Scientist: The target is a serine/threonine protein kinase from Roseibium sp. RKSG952, possibly one domain of it.

Target sequence: MFLSAGPANADAACPLPEDGVWVNPYAKRKEITRIEIESTCQDGTVRARVRAFTSCSPRDCKWGWTDADLRERGGLRVDLVGFLGTKAMTLTRFGNLLDAHVIDKPHDPDIAAQETTYNLIKK

Starting binder: SSRDEFLALRAELAARVRRTLGDDDLDEFRSFAADFLQENGADPEARRKFKRYFRAWYREKRAERARR

Colleague: However plausible, all the structures and binding effects here are computed rather than measured.

Scientist: Binder Asp27 forms a salt bridge with target Lys62, Trp57 rests on target Val81, Gly82 and Phe83, and Lys51 makes no lasting contact. Does Asp27→Glu/Lys51→Arg/Trp57→Phe make association less stable?

Colleague: No, predicted stability is about the same. Glu27 only grazes Lys62, and Arg51 stays uninvolved. Phe57 gives up Val81, but binder Lys61 settles against it, perhaps compensating. The starting design remains the template, the best so far, on which each variant is built.

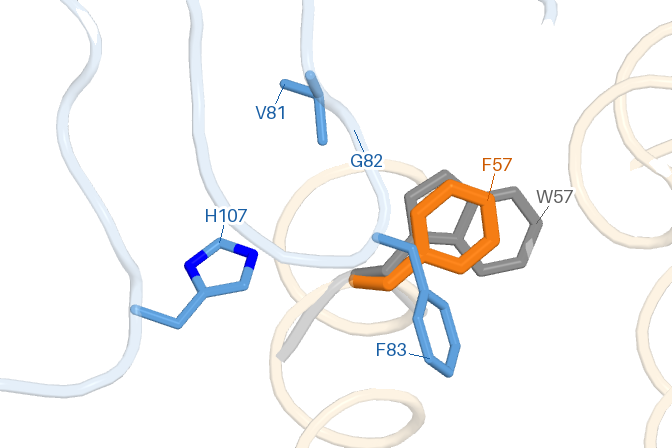
Trp57→Phe near target Val81, Gly82, Phe83 and His107, with the old side chain gray, the new orange and target residues blue. Dashes in these pictures mark polar contacts in a single prediction; some don't hold up in repeat predictions, and the text doesn't count them.

Scientist: Binder Ala56 lies against target His107, and Lys61 brushes target Val81. Does Ala56→Lys/Lys61→Gln bind more tightly or more loosely than the template?

Colleague: Much more loosely, by prediction. Lys56 hardly reaches His107, which binder Tyr53 now meets, and both Gln61 and Trp57 are off Val81. A long, charged side chain may suit position 56 poorly.

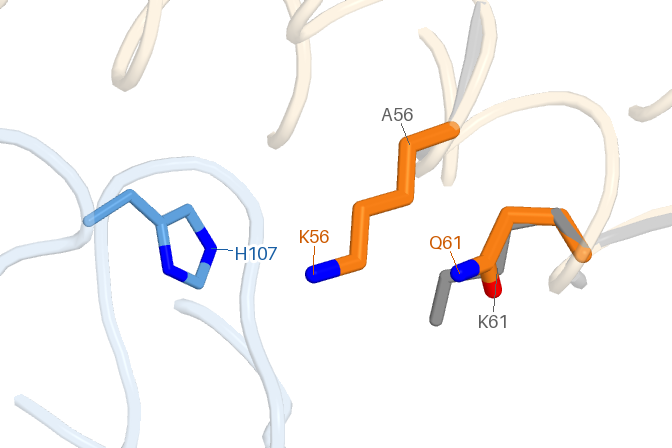
Ala56→Lys/Lys61→Gln near target His107, with the old binder laid onto the new pose.

Scientist: Binder Ala34 touches target Pro58. Will Ala34→Leu/Ala56→Glu, which also replaces the alanine by target His107, engage more strongly?

Colleague: No, less strongly in the model. Both positions keep their partners, so the contacts don't explain the drop.

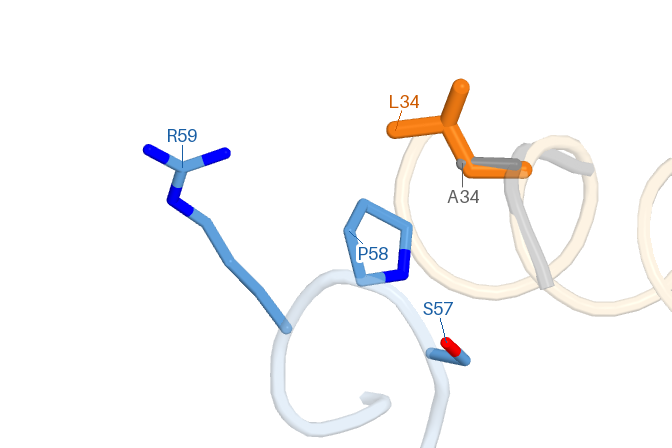
Ala34→Leu beside target Ser57, Pro58 and Arg59.

Scientist: Binder Glu28 leans on target Trp63 and hydrogen-bonds to the Gly64 backbone. Ser31 meets target Cys61 and bonds to the Lys62 backbone. I need something at least as good as the template. Does Glu28→Leu/Ser31→Val/Ala56→Ile, again altering the His107 contact, clear that bar?

Colleague: No, it is predicted to fall far short, with no reliable binding arrangement. Leucine and valine side chains cannot hydrogen-bond, so the target's backbone may lose its partners.

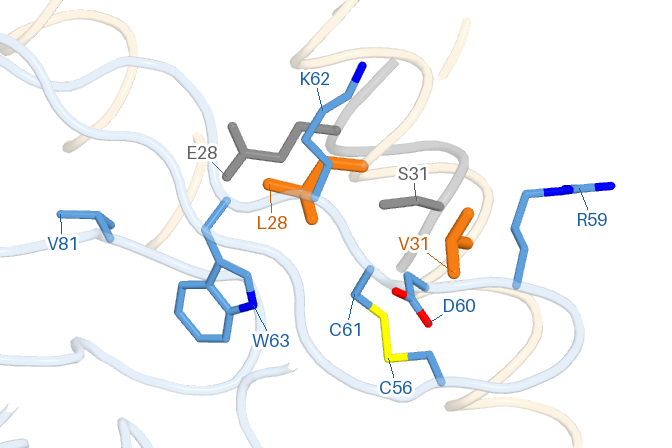
Glu28→Leu/Ser31→Val near target Cys61, Lys62, Trp63 and Val81.

Scientist: Binder Phe29 touches target Phe83, Ser31 bonds to target Lys62, and Lys61 skims target Val81. Tighter or looser after Phe29→Lys/Ser31→Asn/Lys61→Met?

Colleague: Far looser, the prediction says, and the binder's placement is uncertain. A charge beside the hydrophobic Phe83 ring is a plausible culprit, but isn't isolated.

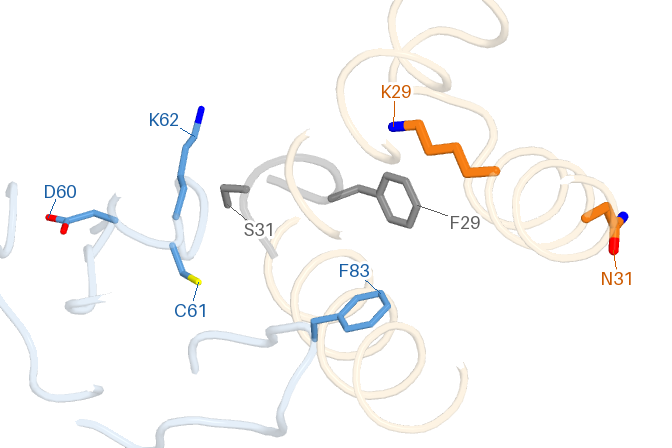
Phe29→Lys/Ser31→Asn laid onto the earlier pose, near target Cys61, Lys62 and Phe83.

Scientist: Binder Glu39 pairs with target Arg29 and Lys30, while Glu28 and Ala56 meet target Trp63 and His107. Assess whether Glu28→Pro/Glu39→Arg/Ala56→Ser damages binding.

Colleague: It does; predicted binding suffers badly, leaving no trustworthy pose. Proline may disturb the binder's second helix, and Arg39 would face charges like its own.

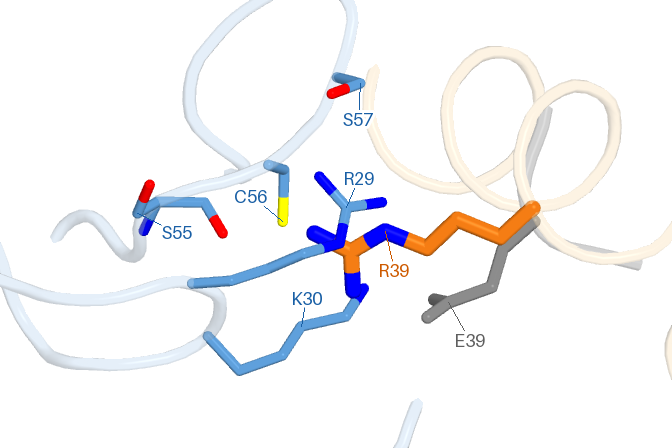
Glu39→Arg laid onto the earlier pose, near target Arg29, Lys30 and Ser57.

Scientist: Binder Asp35 pairs with target Arg29 and Lys30, touches Cys56 and Cys61, and bonds to the Ser57 backbone. Binder Phe29 and Phe54 contact target Phe83. Does Phe29→Val/Asp35→Glu/Phe54→Tyr destabilize association?

Colleague: Yes, the modelled association becomes less stable. Glu35 loses Lys30 and Ser57, although binder Gln38 gains a bond to Ser57 and Asp24 one to target Trp65. Val29 and Tyr54 still touch Phe83, but a smaller side chain and an added hydroxyl may cover it less well.

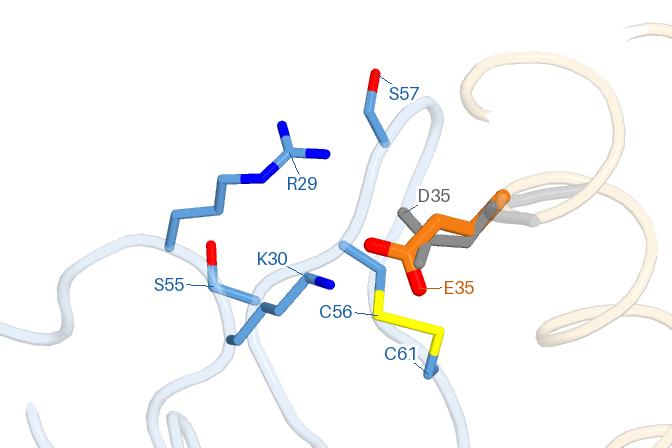
Asp35→Glu among target Arg29, Lys30, Cys56, Ser57 and Cys61.

Scientist: Binder Ala34 meets target Pro58, Phe50 meets target Phe83, and Arg52 has no stable partner. Is Ala34→Val/Phe50→Leu/Arg52→Ala tighter or looser than the template?

Colleague: Looser, as computed. Both contacts survive, and binder Tyr53 adds target His107, so the cause is unclear. Leucine may replace an aromatic ring imperfectly, or position 34 may prefer alanine.

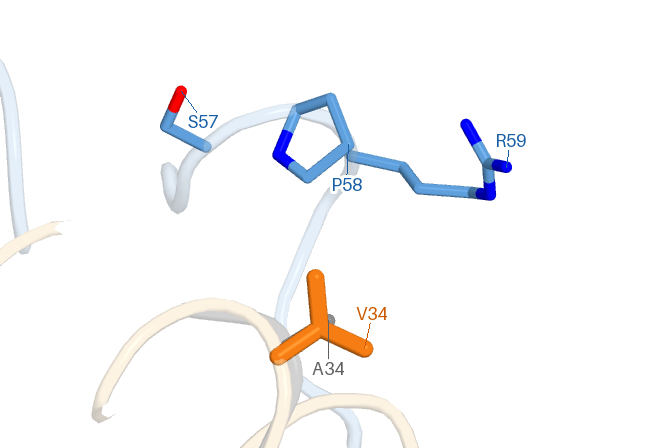
Ala34→Val beside target Ser57, Pro58 and Arg59.

Scientist: Binder Ser31 sits at target Cys61 and Lys62, and Tyr53 covers target Phe83 and Leu84. Will Ser31→Met/Tyr53→Val strengthen engagement?

Colleague: No, it is expected to be much weaker. Val53 keeps its partners, and binder Arg52 pairs with target Asp108. Met31 reaches target Arg59 but lacks the backbone bond, while binder Glu28 leaves target Trp63 and Trp57 leaves Val81. Methionine's bulk may shift the helix.

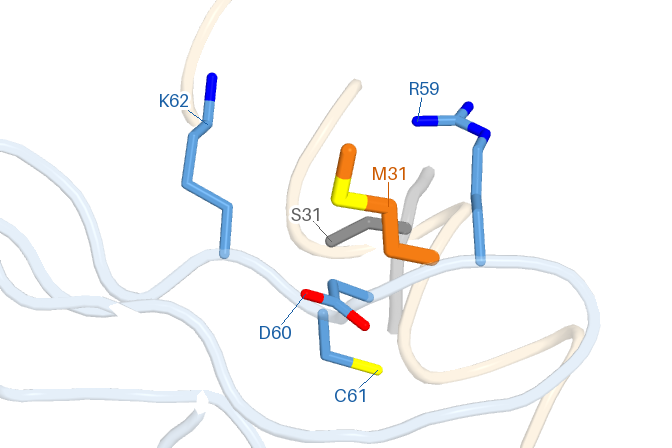
Ser31→Met beside target Arg59, Asp60, Cys61 and Lys62.

Scientist: Binder Glu28 and Ser31 bond to the target backbone at Gly64 and Lys62, and Gln38 touches target Ser57. Does Glu28→Gln/Ser31→Phe/Gln38→Leu at least match the template?

Colleague: No, the prediction puts it far below. Leu38 keeps Ser57, but Gln28 abandons target Trp63 and Gly64 for the Lys62 and Val81 backbones. Phe31 lies on target Arg59 and Cys61, and binder Asp35 loses target Lys30. Again, bulk at 31 may displace its neighbours.

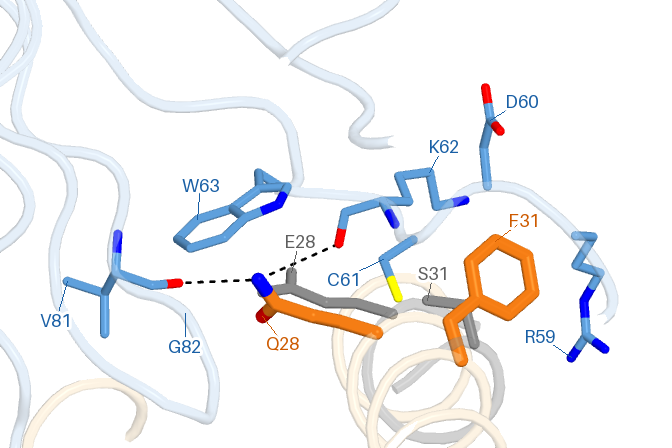
Glu28→Gln/Ser31→Phe near target Arg59, Cys61, Lys62, Trp63 and Val81.

Scientist: Binder Phe32 rests on target Phe83, while Leu13, in the first helix, makes no regular contact. Tighter or looser after Leu13→Phe/Phe32→Arg?

Colleague: Much looser in the prediction, with no dependable pose. Arginine probably brings charge into a hydrophobic patch, though Phe13 could also upset the binder's fold.

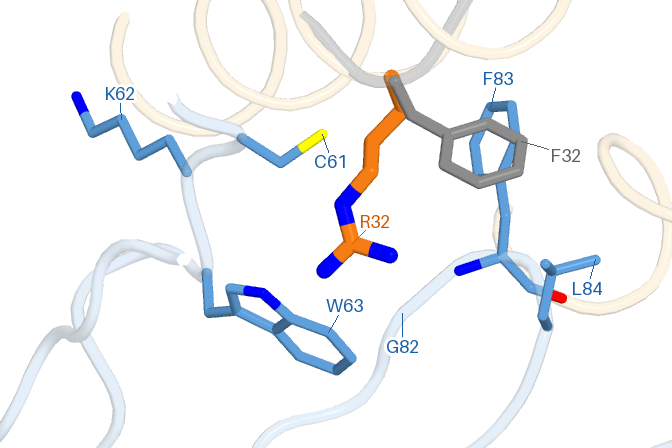
Phe32→Arg near target Cys61, Trp63, Phe83 and Leu84.

Scientist: Binder Asp24 pairs with target Lys62, Glu39 with target Arg29 and Lys30, and Glu28 bonds to target Gly64. Assess whether Asp24→Ala/Glu28→Val/Glu39→Gln harms binding.

Colleague: It does, severely, according to the model, which finds no convincing placement. Removing these acids likely weakens attraction to the target's basic residues.

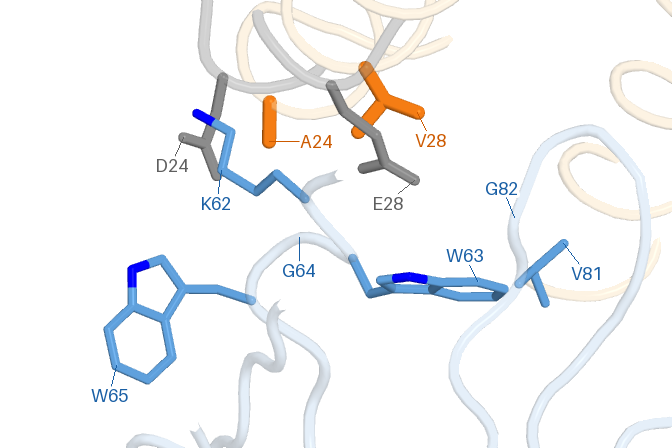
Asp24→Ala/Glu28→Val near target Lys62, Trp63, Gly64 and Trp65.

Scientist: Does Phe32→Leu/Gln38→Lys/Glu39→Tyr make association less stable? Those binder residues meet target Phe83, Ser57 and the Arg29–Lys30 pair, respectively.

Colleague: Yes, far less stable by prediction, and the pose is unresolved. Losing an aromatic ring could hurt, as could removing an acid and adding a lysine near positive charges.

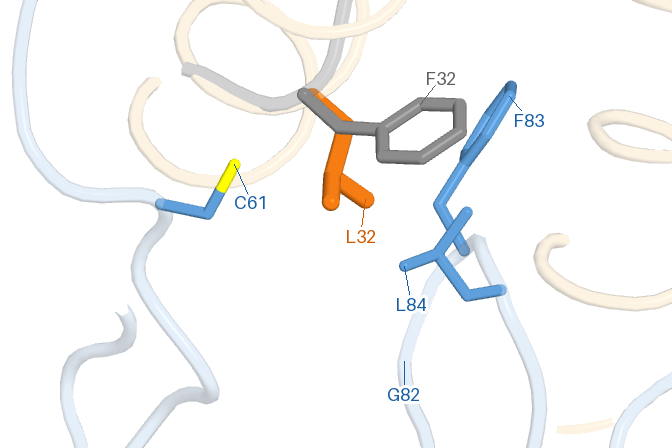
Phe32→Leu laid onto the earlier pose, near target Cys61, Gly82, Phe83 and Leu84.

Scientist: Binder Glu60 lies against target Val81, which binder Glu64 only grazes. Does Glu60→Lys/Glu64→Gln bind more tightly or more loosely than the template?

Colleague: More tightly, as modelled, so it becomes the template. Lys60 keeps Val81 and adds packing and a hydrogen bond with target His107. Gln64 bonds to the target's Asp79 backbone, and binder Asp24 to that of Trp65. Shedding negative charge near Asp79 may help too, though neither substitution is tested alone.

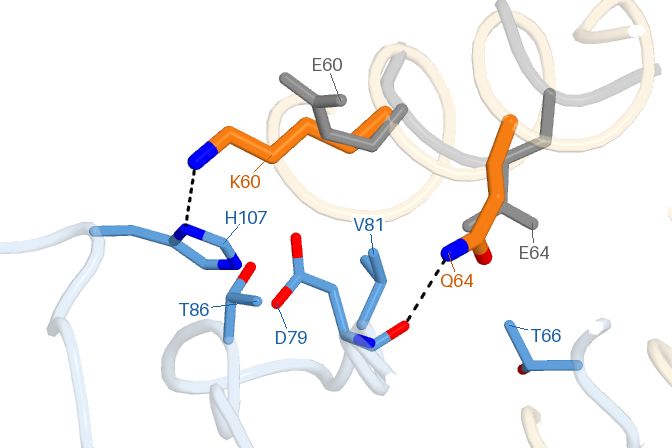
Glu60→Lys/Glu64→Gln near target Asp79, Val81 and His107.

Scientist: In this template, binder Ser31 still bonds to target Lys62, and Asp35 contacts target Lys30, Cys56, Ser57 and Cys61. Will Ser31→Asn/Asp35→Ile engage more strongly?

Colleague: No, about as strongly in the prediction, so the template stays. Ile35 keeps only Cys61, and binder Asp24 leaves the target to pair with the binder's Arg49. Asn31, however, bonds to the target backbone at both Asp60 and Lys62, possibly offsetting those losses.

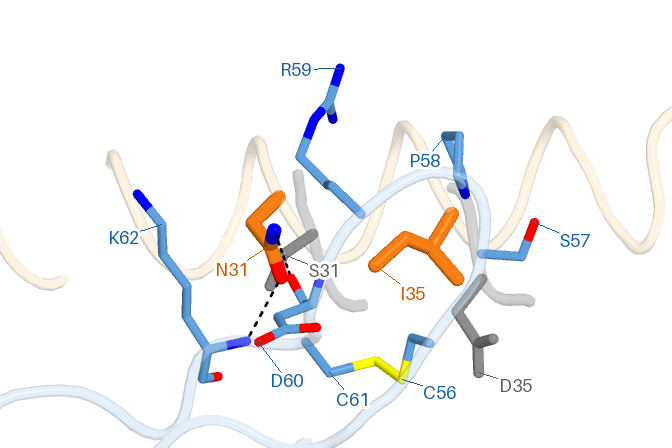
Ser31→Asn/Asp35→Ile along target Cys56 to Lys62.

Scientist: Does Ser31→Glu/Tyr53→Phe equal the template or better it? That replaces the binder's serine at target Cys61 and Lys62, and its tyrosine on target Phe83 and Leu84.

Colleague: No, it is predicted to fall far short. Phe53 keeps both partners, and Glu31 retains the backbone bond and even pairs with target Arg59. But binder Glu28 loses target Trp63, Asp24 loses Trp65, and Phe32 moves from Cys61 to Leu84. A long residue at 31 may unseat the helix, though the missing tyrosine hydroxyl could also matter.

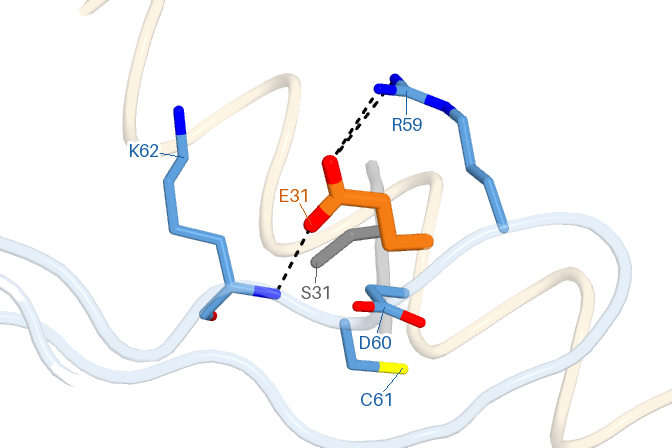
Ser31→Glu beside target Arg59, Asp60, Cys61 and Lys62.

Scientist: Binder Gln38 touches target Ser57, Ala56 target His107, and Trp57 target Val81 through Phe83. Tighter or looser after Gln38→His/Ala56→Val/Trp57→Phe?

Colleague: Tighter, by prediction, making this the template. His38 and Val56 keep their partners. Phe57 releases Val81, and binder Lys61 bonds to that residue's backbone. The smaller ring may make room, and valine may fit His107 more snugly. Trp57→Phe also appeared in a neutral variant, so it can't take sole credit.

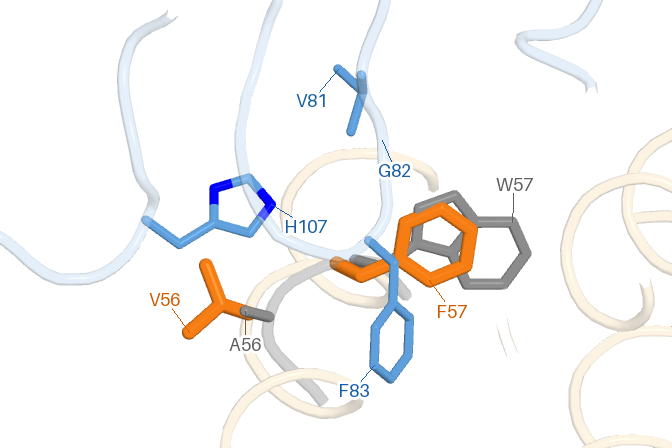
Ala56→Val/Trp57→Phe near target Val81, Gly82, Phe83 and His107.

Scientist: Which design is best overall?

Colleague: That one, carrying Gln38→His/Ala56→Val/Trp57→Phe/Glu60→Lys/Glu64→Gln. It is predicted to bind far better than the start, with a confidently modelled interface.

Final binder: SSRDEFLALRAELAARVRRTLGDDDLDEFRSFAADFLHENGADPEARRKFKRYFRVFYRKKRAQRARR

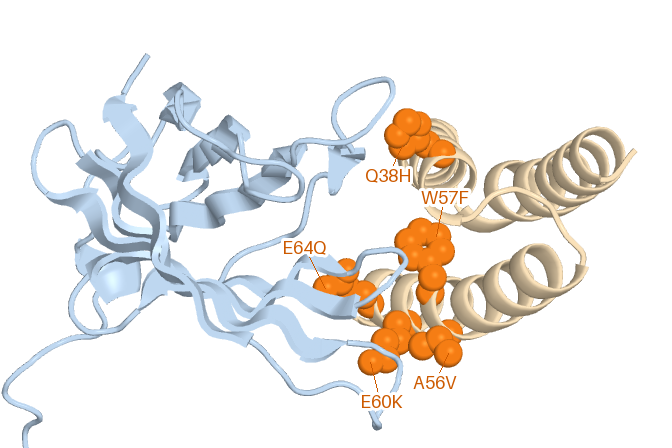
The whole final complex, target pale blue and binder pale orange, with side chains that differ from the start as orange spheres.

Scientist: What does this target want from a binder?

Colleague: The predictions favor an aromatic cluster around target Phe83, supplied by binder Phe32, Phe36, Phe50, Tyr53, Phe54 and Phe57. The second helix works best with Glu28 at target Trp63 and Gly64, a compact hydrogen-bonding serine or asparagine at 31, and alanine at 34 against target Pro58. Binder Asp27, Asp35 and Glu39 complement target Lys62, Lys30 and Arg29, although Asp27 and Asp35 could each be replaced in one combination. On the third helix, the predictions favor Val56 and Lys60 by target His107, with Lys61 and Gln64 bonding to the target backbone at Val81 and Asp79.

They argue against long or bulky residues at 31, charge at 29, 32 or 56, and replacing Glu28 or Glu39. Since the substitutions all came in groups, these single-position preferences remain inferences.